The target is acyl carrier protein from Naviculales.

Target sequence: MFSAARLVASRVATRATSHAIMGALRPPPPSLAYTMRHFSAPPAFLDPAEVLDRIVTVVKNFDQVDPAKVNPAVKFADDLGLDSLDIVEVVMAIEDEFAIEIPDQEADKMSSIADAVEYISTHPMAK

Starting nanobody binder, numbered sequentially along the chain: QVQLVESGGGLVQAGASLRLSCAASGSTSGAFILGNGWYRQAPGKQRELVAAIFFSTKRINYADSVKGRFTISRDRAKNMVYLQMNSLKPEDTAVYYCNFYSFEDFSSDRSWGQGTQVTVSS

All structures and binding outcomes described here come from calculation, not experiment.

## Variant 1

The binder receives Thr57Arg and Arg59Leu in CDR2 and Phe103Arg in CDR3. Originally, Thr57 hydrogen-bonds to target Glu118, Arg59 forms a salt bridge with Glu118 and a hydrogen bond to Thr122, and Phe103 rests on Asn71 and Pro72.

Predicted affinity falls, so the starting design remains the running best. The variant has no reliable pose. Lost polar bonds or a charge placed against proline could be responsible, but the swaps cannot be separated.

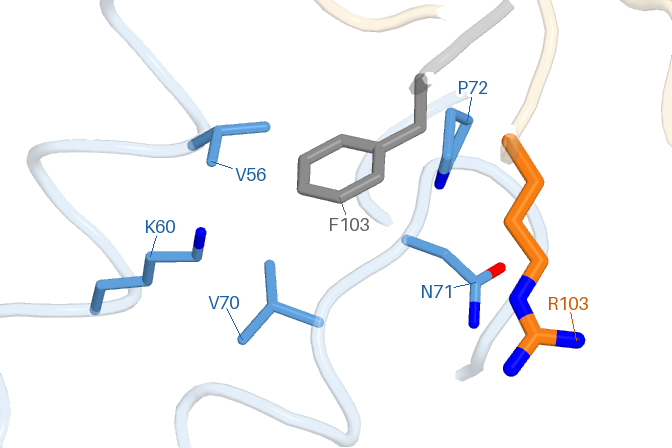
Phe103Arg near target Val56, Asn71 and Pro72, with the old side chain gray, the new one orange and target residues blue. In every panel, a dashed line is a polar contact in that particular model; the text follows the consensus of the predictions, so the two can differ.

## Variant 2

Phe32Tyr and Leu34Ile in CDR1 accompany Tyr101Leu and Phe103Trp in CDR3. On the target, Phe32 touches Pro72 and Ala73; Leu34 touches Leu52, Pro72, Ala114 and Val117; Tyr101 covers Pro48 and Ala49; and Phe103 meets Asn71 and Pro72.

The calculation disfavors the combination, and it is dropped. No dependable pose emerges. Each swap keeps a largely hydrophobic side chain, so reshaping so much packing at once may be the difficulty.

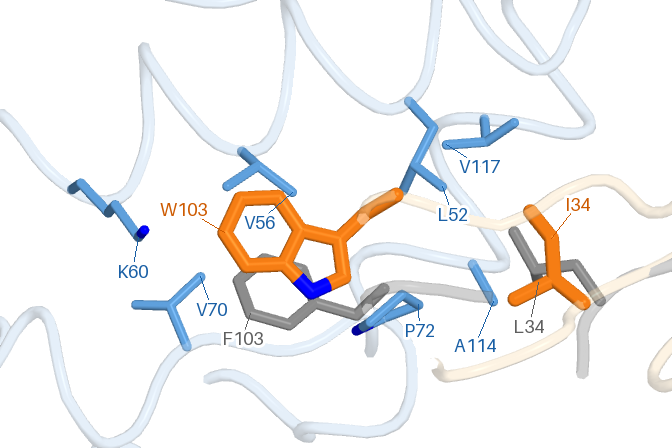
Phe103Trp and Leu34Ile with target Leu52, Val56, Pro72 and Val117.

## Variant 3

Ser102Val and Phe106His both alter CDR3, where Ser102 grazes target Leu52 and Phe106 packs against it.

Predicted binding is about the same, and the running best stands. Neither new residue keeps a steady target contact, while binder Leu49 gains one with target Pro48. The aromatic packing at position 106 appears dispensable.

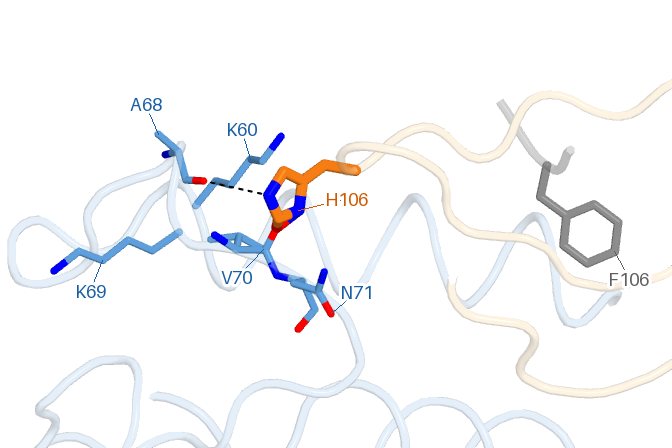
Phe106His near target Lys60, Val70 and Asn71, with the old binder superposed on the new pose.

## Variant 4

Phe32Tyr is paired with Arg59Gly. Phe32 lies on target Pro72 and Ala73, and Arg59 bonds with Glu118 and Thr122.

The modelled interface is essentially unchanged in quality, and neither swap is kept. Tyr32 touches only Ala73, and Gly59 just brushes Glu118. Since glycine cannot supply a salt bridge, that interaction seems to matter little.

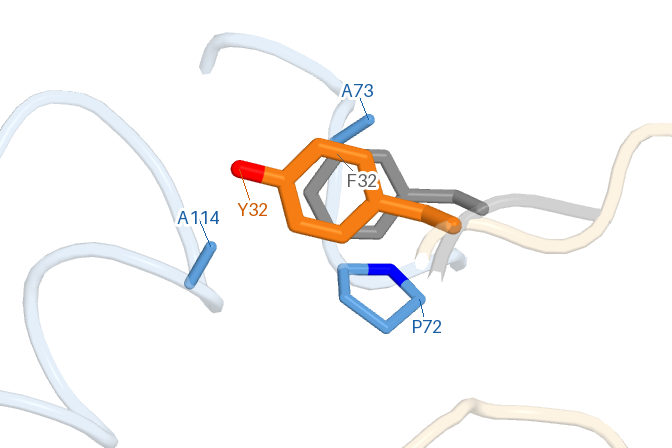
Phe32Tyr beside target Pro72, Ala73 and Ala114.

## Variant 5

The swaps are Phe32Gln, Phe54Leu, Thr57Ile and Tyr101Asp. Phe32 contacts target Pro72 and Ala73, Phe54 in CDR2 spans Pro48, Glu118 and Ser121, Thr57 hydrogen-bonds to Glu118, and Tyr101 covers Pro48 and Ala49.

Predicted binding is weaker, and the variant is discarded. It cannot be placed with confidence. Plausible causes include the removal of aromatic surface, the loss of the threonine hydroxyl and a new negative charge near target Asp47.

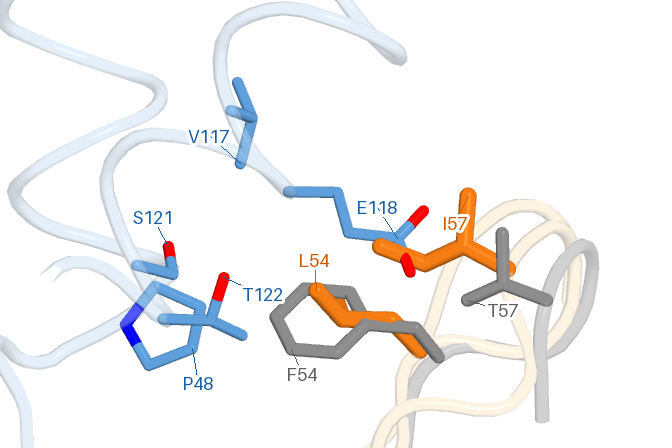
Phe54Leu and Thr57Ile near target Pro48, Glu118 and Ser121, with the variant superposed on the earlier pose.

## Variant 6

Ile60Thr changes a CDR2 residue with no steady target contact, and Phe106Gly removes the CDR3 ring that lies against target Leu52.

Predicted affinity rises, making this the running best. Thr60 also stays clear of the target, but the Gly106 backbone hydrogen-bonds to target Lys60. Glycine may let the loop settle into a better position, although a contribution from Thr60 cannot be excluded.

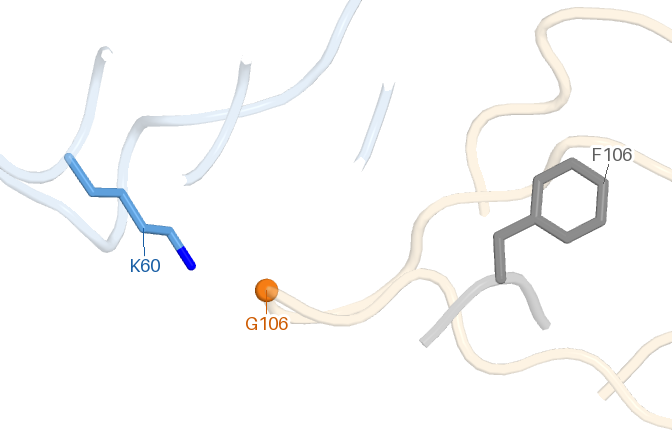
Phe106Gly and target Lys60, with the old binder superposed on the new pose.

## Variant 7

This variant combines Phe54Trp, Tyr101Val, Gly106Trp and Ser108Asn. In the running best, Phe54 packs against target Pro48, Glu118 and Ser121, and Tyr101 against Pro48 and Ala49. The Gly106 backbone bonds to Lys60, and Ser108 hydrogen-bonds to Asp53.

The modelled interface deteriorates sharply, and all four swaps are rejected. Without a trustworthy pose, the cause is uncertain. The tryptophans may crowd their sites, and valine may be too short to reach the target helix.

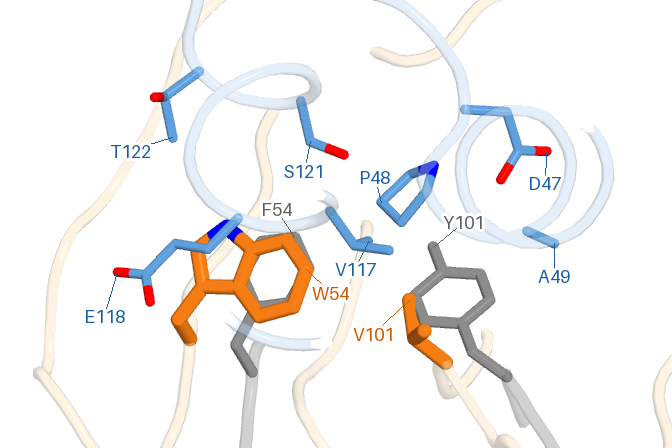
Phe54Trp and Tyr101Val with target Pro48, Ala49, Glu118 and Ser121.

## Variant 8

Ala52Ile and Asn61Phe enlarge two CDR2 residues that both touch target Phe45.

The calculation shows no real preference, so the running best is retained. Phe61 packs on target Phe45 and Thr122, while Ile52 only skims Pro48. Binder Phe54 gains Thr122 but loses Pro48, and framework Tyr39 loses its hydrogen bond and packing with target Asp47. The added bulk seems to trade some contacts for others.

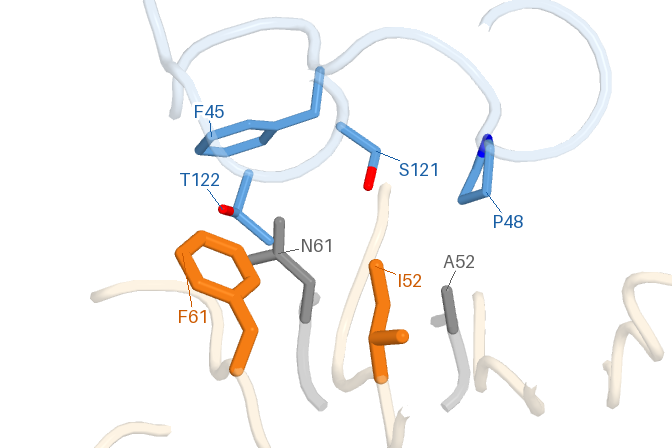
Asn61Phe and Ala52Ile around target Phe45, Pro48 and Thr122.

## Variant 9

Phe32Ile is combined with Ser108Arg and Arg110Met in CDR3. Phe32 rests on target Pro72 and Ala73, Ser108 hydrogen-bonds to Asp53, and Arg110 forms a salt bridge with Asp47 while touching Ala49.

Predicted binding weakens, and the swaps are not carried forward. Ile32 contacts Asn71 and Ala73 but misses Pro72. Arg108 forms a salt bridge with Asp53 and packs on Ala49 and Leu52, whereas Met110 hardly reaches Ala49. The new bridge may fail to offset the lost ring and the weakened contact at position 110.

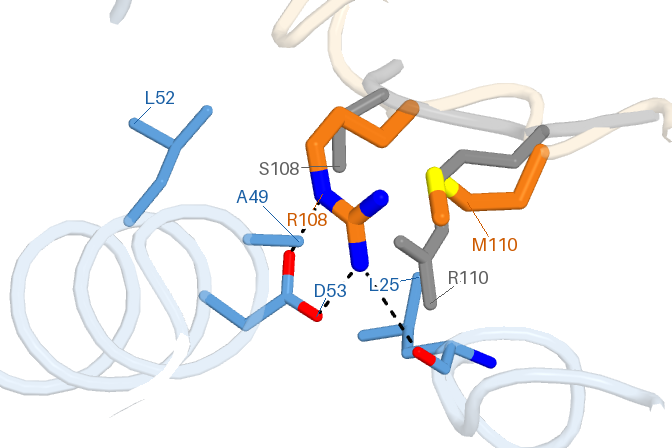
Ser108Arg and Arg110Met near target Ala49, Leu52 and Asp53, with the old binder superposed on the new pose.

## Variant 10

Thr57Ile replaces the residue that hydrogen-bonds to target Glu118, and Asn61Lys replaces one lying against Phe45.

This pair is disfavored by the calculation and set aside. No convincing pose is found. Isoleucine cannot donate a side-chain hydrogen bond to the glutamate, and lysine brings a charge to a largely nonpolar contact, so either could be at fault.

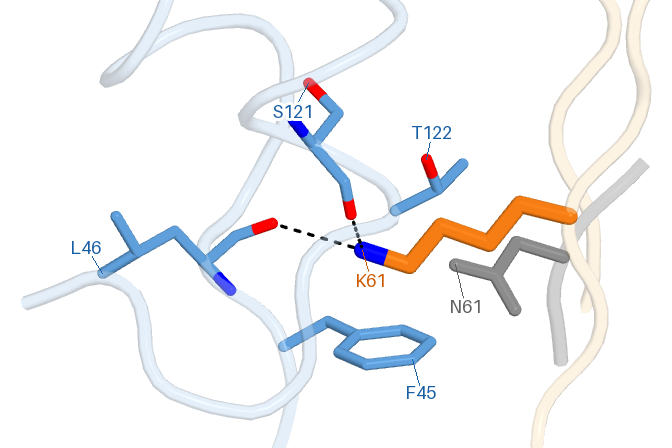
Asn61Lys near target Phe45, Ser121 and Thr122.

## Variant 11

Phe32Tyr and Phe103Tyr each add a hydroxyl to a binder ring. Phe32 touches target Pro72 and Ala73, while Phe103 now sits against Leu52, Val56 and Pro72.

Predicted affinity holds about level, leaving the running best in place. Both tyrosines preserve that packing, and Tyr103 adds contact with Asn71 and a hydrogen bond to target Lys60. An exposed hydrogen bond may bring little because it competes with water.

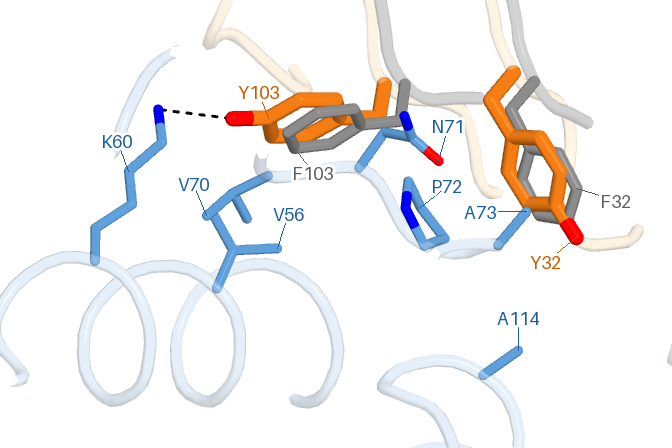
Phe103Tyr and Phe32Tyr with target Val56, Lys60, Pro72 and Ala73.

## Variant 12

Ser56Lys in CDR2 accompanies Phe103Trp. Ser56 has no lasting target contact, and Phe103 packs against target Leu52, Val56 and Pro72.

The modelled interface improves, and this becomes the running best. Lys56 forms a salt bridge with target Asp115, Trp103 keeps the old packing and extends to Asn71, and binder Phe54 gains target Thr122. A positive charge beside the acidic helix and a broader ring on the hydrophobic patch could both help.

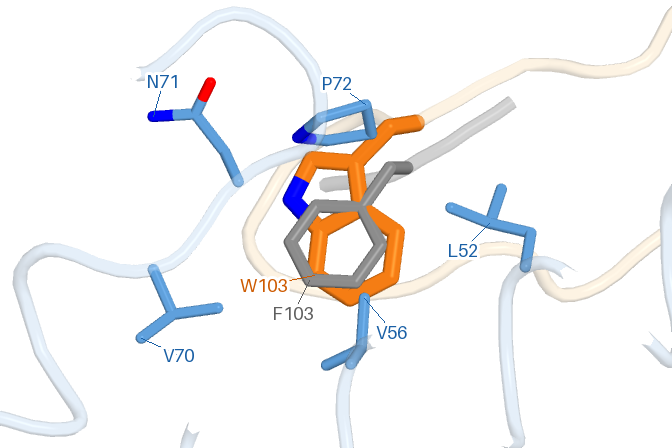
Phe103Trp against target Leu52, Val56, Asn71 and Pro72.

## Variant 13

Phe54Arg, Thr57His and Arg59Asn all fall in CDR2. Phe54 contacts target Pro48, Glu118, Ser121 and Thr122, and Thr57 hydrogen-bonds to Glu118. Arg59 by now only brushes Glu118 and Thr122.

Predicted affinity falls steeply, so the running best is unchanged. The pose is again unreliable. Because glycine was tolerated at position 59 in variant 4, losing the Phe54 ring or the Thr57 hydroxyl is the likelier cause.

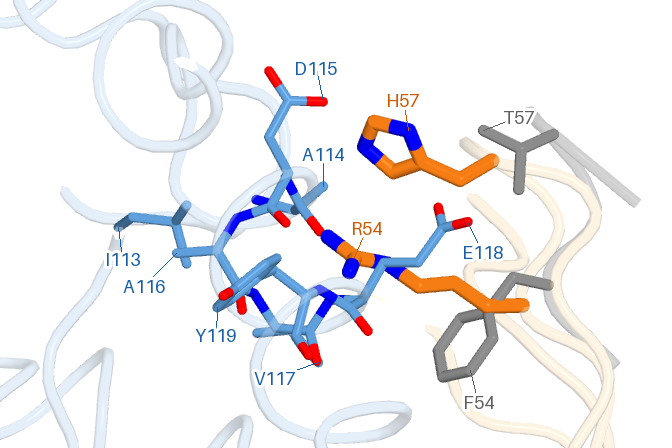
Phe54Arg and Thr57His near target Asp115, Val117 and Glu118, with the variant superposed on the earlier pose.

## Variant 14

The binder receives Phe32Tyr, Lys58Gly, Tyr101Leu and Arg110Gln. Phe32 touches target Pro72, Ala73 and Ala114, while Lys58 in CDR2 makes no steady contact. Tyr101 covers Pro48 and Ala49, and Arg110 pairs with Asp47 and touches Ala49.

The calculation favors this set, which becomes the running best. Tyr32 keeps the same partners, Gly58 grazes Glu118, Leu101 adds Leu52, and Gln110 keeps Ala49 without the salt bridge. Among other shifts, binder Lys56 gains a hydrogen bond to target Ser112, and binder Leu34 exchanges target Ala114 for Leu52. Better nonpolar packing around Leu52 may underlie the gain, though no swap is isolated.

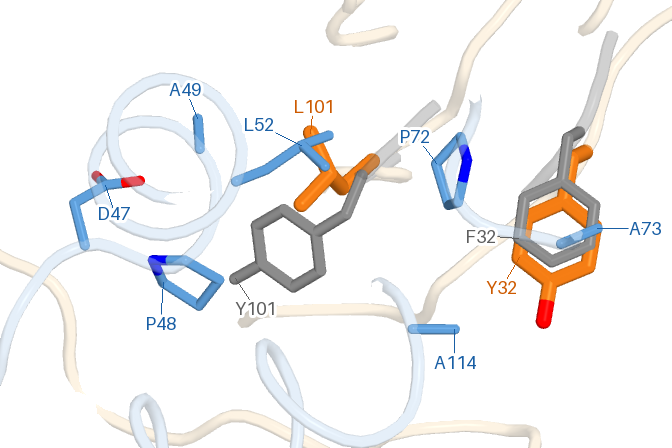
Phe32Tyr and Tyr101Leu with target Pro48, Ala49, Leu52, Pro72 and Ala73.

## Variant 15

Ile33Thr and Leu34Ile in CDR1 are joined by Phe55Asp in CDR2. Ile33 has no steady partner, Leu34 packs on target Leu52, Pro72 and Val117, and Phe55 lightly touches Glu118.

Predicted binding is stronger, and all three swaps enter the running best. Thr33 stays off the target, Ile34 keeps Leu52 and Pro72 but loses Val117, and Asp55 only grazes Glu118. Binder Lys56 loses its bond to target Ser112 and its packing on Asp115, and binder Arg59 stops packing on Glu118. These contacts do not explain the gain. All the swaps of variant 2 are now present, so their effect appears to depend on the surrounding sequence.

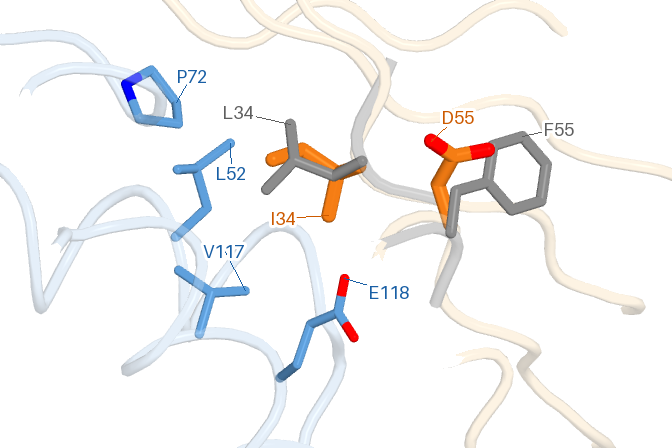
Leu34Ile and Phe55Asp with target Leu52, Pro72, Val117 and Glu118.

## Variant 16

Tyr32Arg replaces the ring on target Pro72, Ala73 and Ala114, and Ser102Thr alters a residue that just reaches Leu52.

The modelled interface deteriorates, and both swaps are dropped. Arg32 retains only Ala73, and Thr102 has no steady contact. Binder Ile34 loses target Leu52, although binder Lys56 regains packing on Asp115. Since valine was tolerated at position 102 in variant 3, the loss of the ring is the more probable cause.

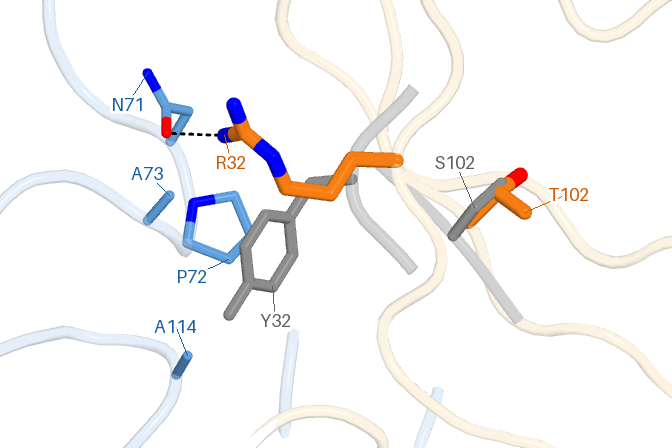
Tyr32Arg beside target Pro72, Ala73 and Ala114.

## Variant 17

The swaps are Gly58His, Arg59Ile and Leu101Ile. Gly58 skims target Glu118, Arg59 lies against Thr122, and Leu101 packs on Pro48, Ala49 and Leu52.

Predicted binding is much weaker, and the variant is rejected. His58 has no steady contact, Ile59 keeps Thr122, and Ile101 loses Leu52. Binder Ala63 gains target Phe45, and binder Ser108 gains Ala49 and a backbone hydrogen bond with Asp53. Branching closer to the backbone may fit poorly at position 101, and histidine may strain the CDR2 turn, but the contacts hardly account for so large a drop.

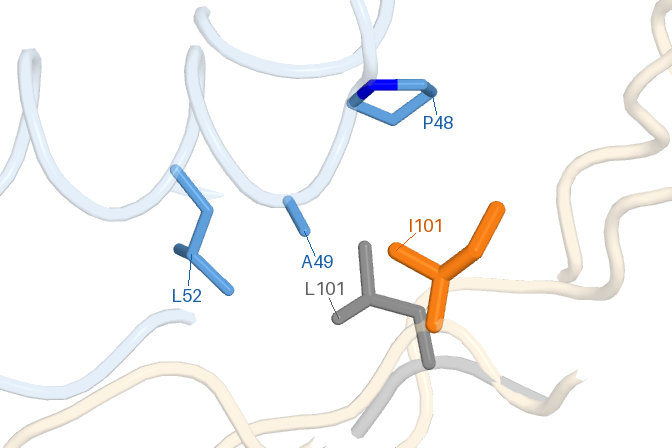
Leu101Ile against target Pro48, Ala49 and Leu52.

## Overall design and target preferences

The best design is variant 15, which accumulates the swaps of variants 6, 12, 14 and 15. Its modelled interface is confident, and its predicted binding is far stronger than that of the starting nanobody.

Final sequence: QVQLVESGGGLVQAGASLRLSCAASGSTSGAYTIGNGWYRQAPGKQRELVAAIFDKTGRTNYADSVKGRFTISRDRAKNMVYLQMNSLKPEDTAVYYCNFLSWEDGSSDQSWGQGTQVTVSS

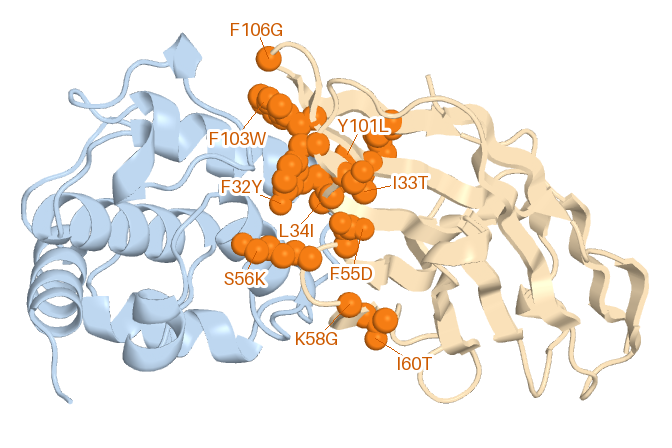
The whole final complex, with the target pale blue, the binder pale orange and side chains that differ from the start as orange spheres.

The predictions favor hydrophobic coverage of the target helix bearing Pro48, Ala49, Leu52 and Val56, and of the adjacent Pro72 loop. The binder supplies this with an aromatic ring at position 32, aliphatic Ile34 and Leu101, and the broad ring of Trp103. Flexible glycine suits position 106. Binder Leu49, Ala52 and Asn61 surround target Phe45, where extra bulk brings no net predicted gain.

Along the target helix bearing Asp115 and Glu118, the calculation favors designs with Phe54 for packing, Thr57 for hydrogen bonding to Glu118 and Lys56 for pairing with Asp115. Binder Tyr39 and Ser108 add hydrogen bonds to target Asp47 and Asp53, whereas the original salt bridges from Arg59 and Arg110 appear expendable.

The predictions argue against replacing Phe54 or Thr57, since every variant that does so lacks a reliable pose. Designs with a nonaromatic residue at position 32, or with valine, isoleucine or aspartate at position 101, are also disfavored. All of these swaps were made in combination, so the preferences at individual positions remain inferences.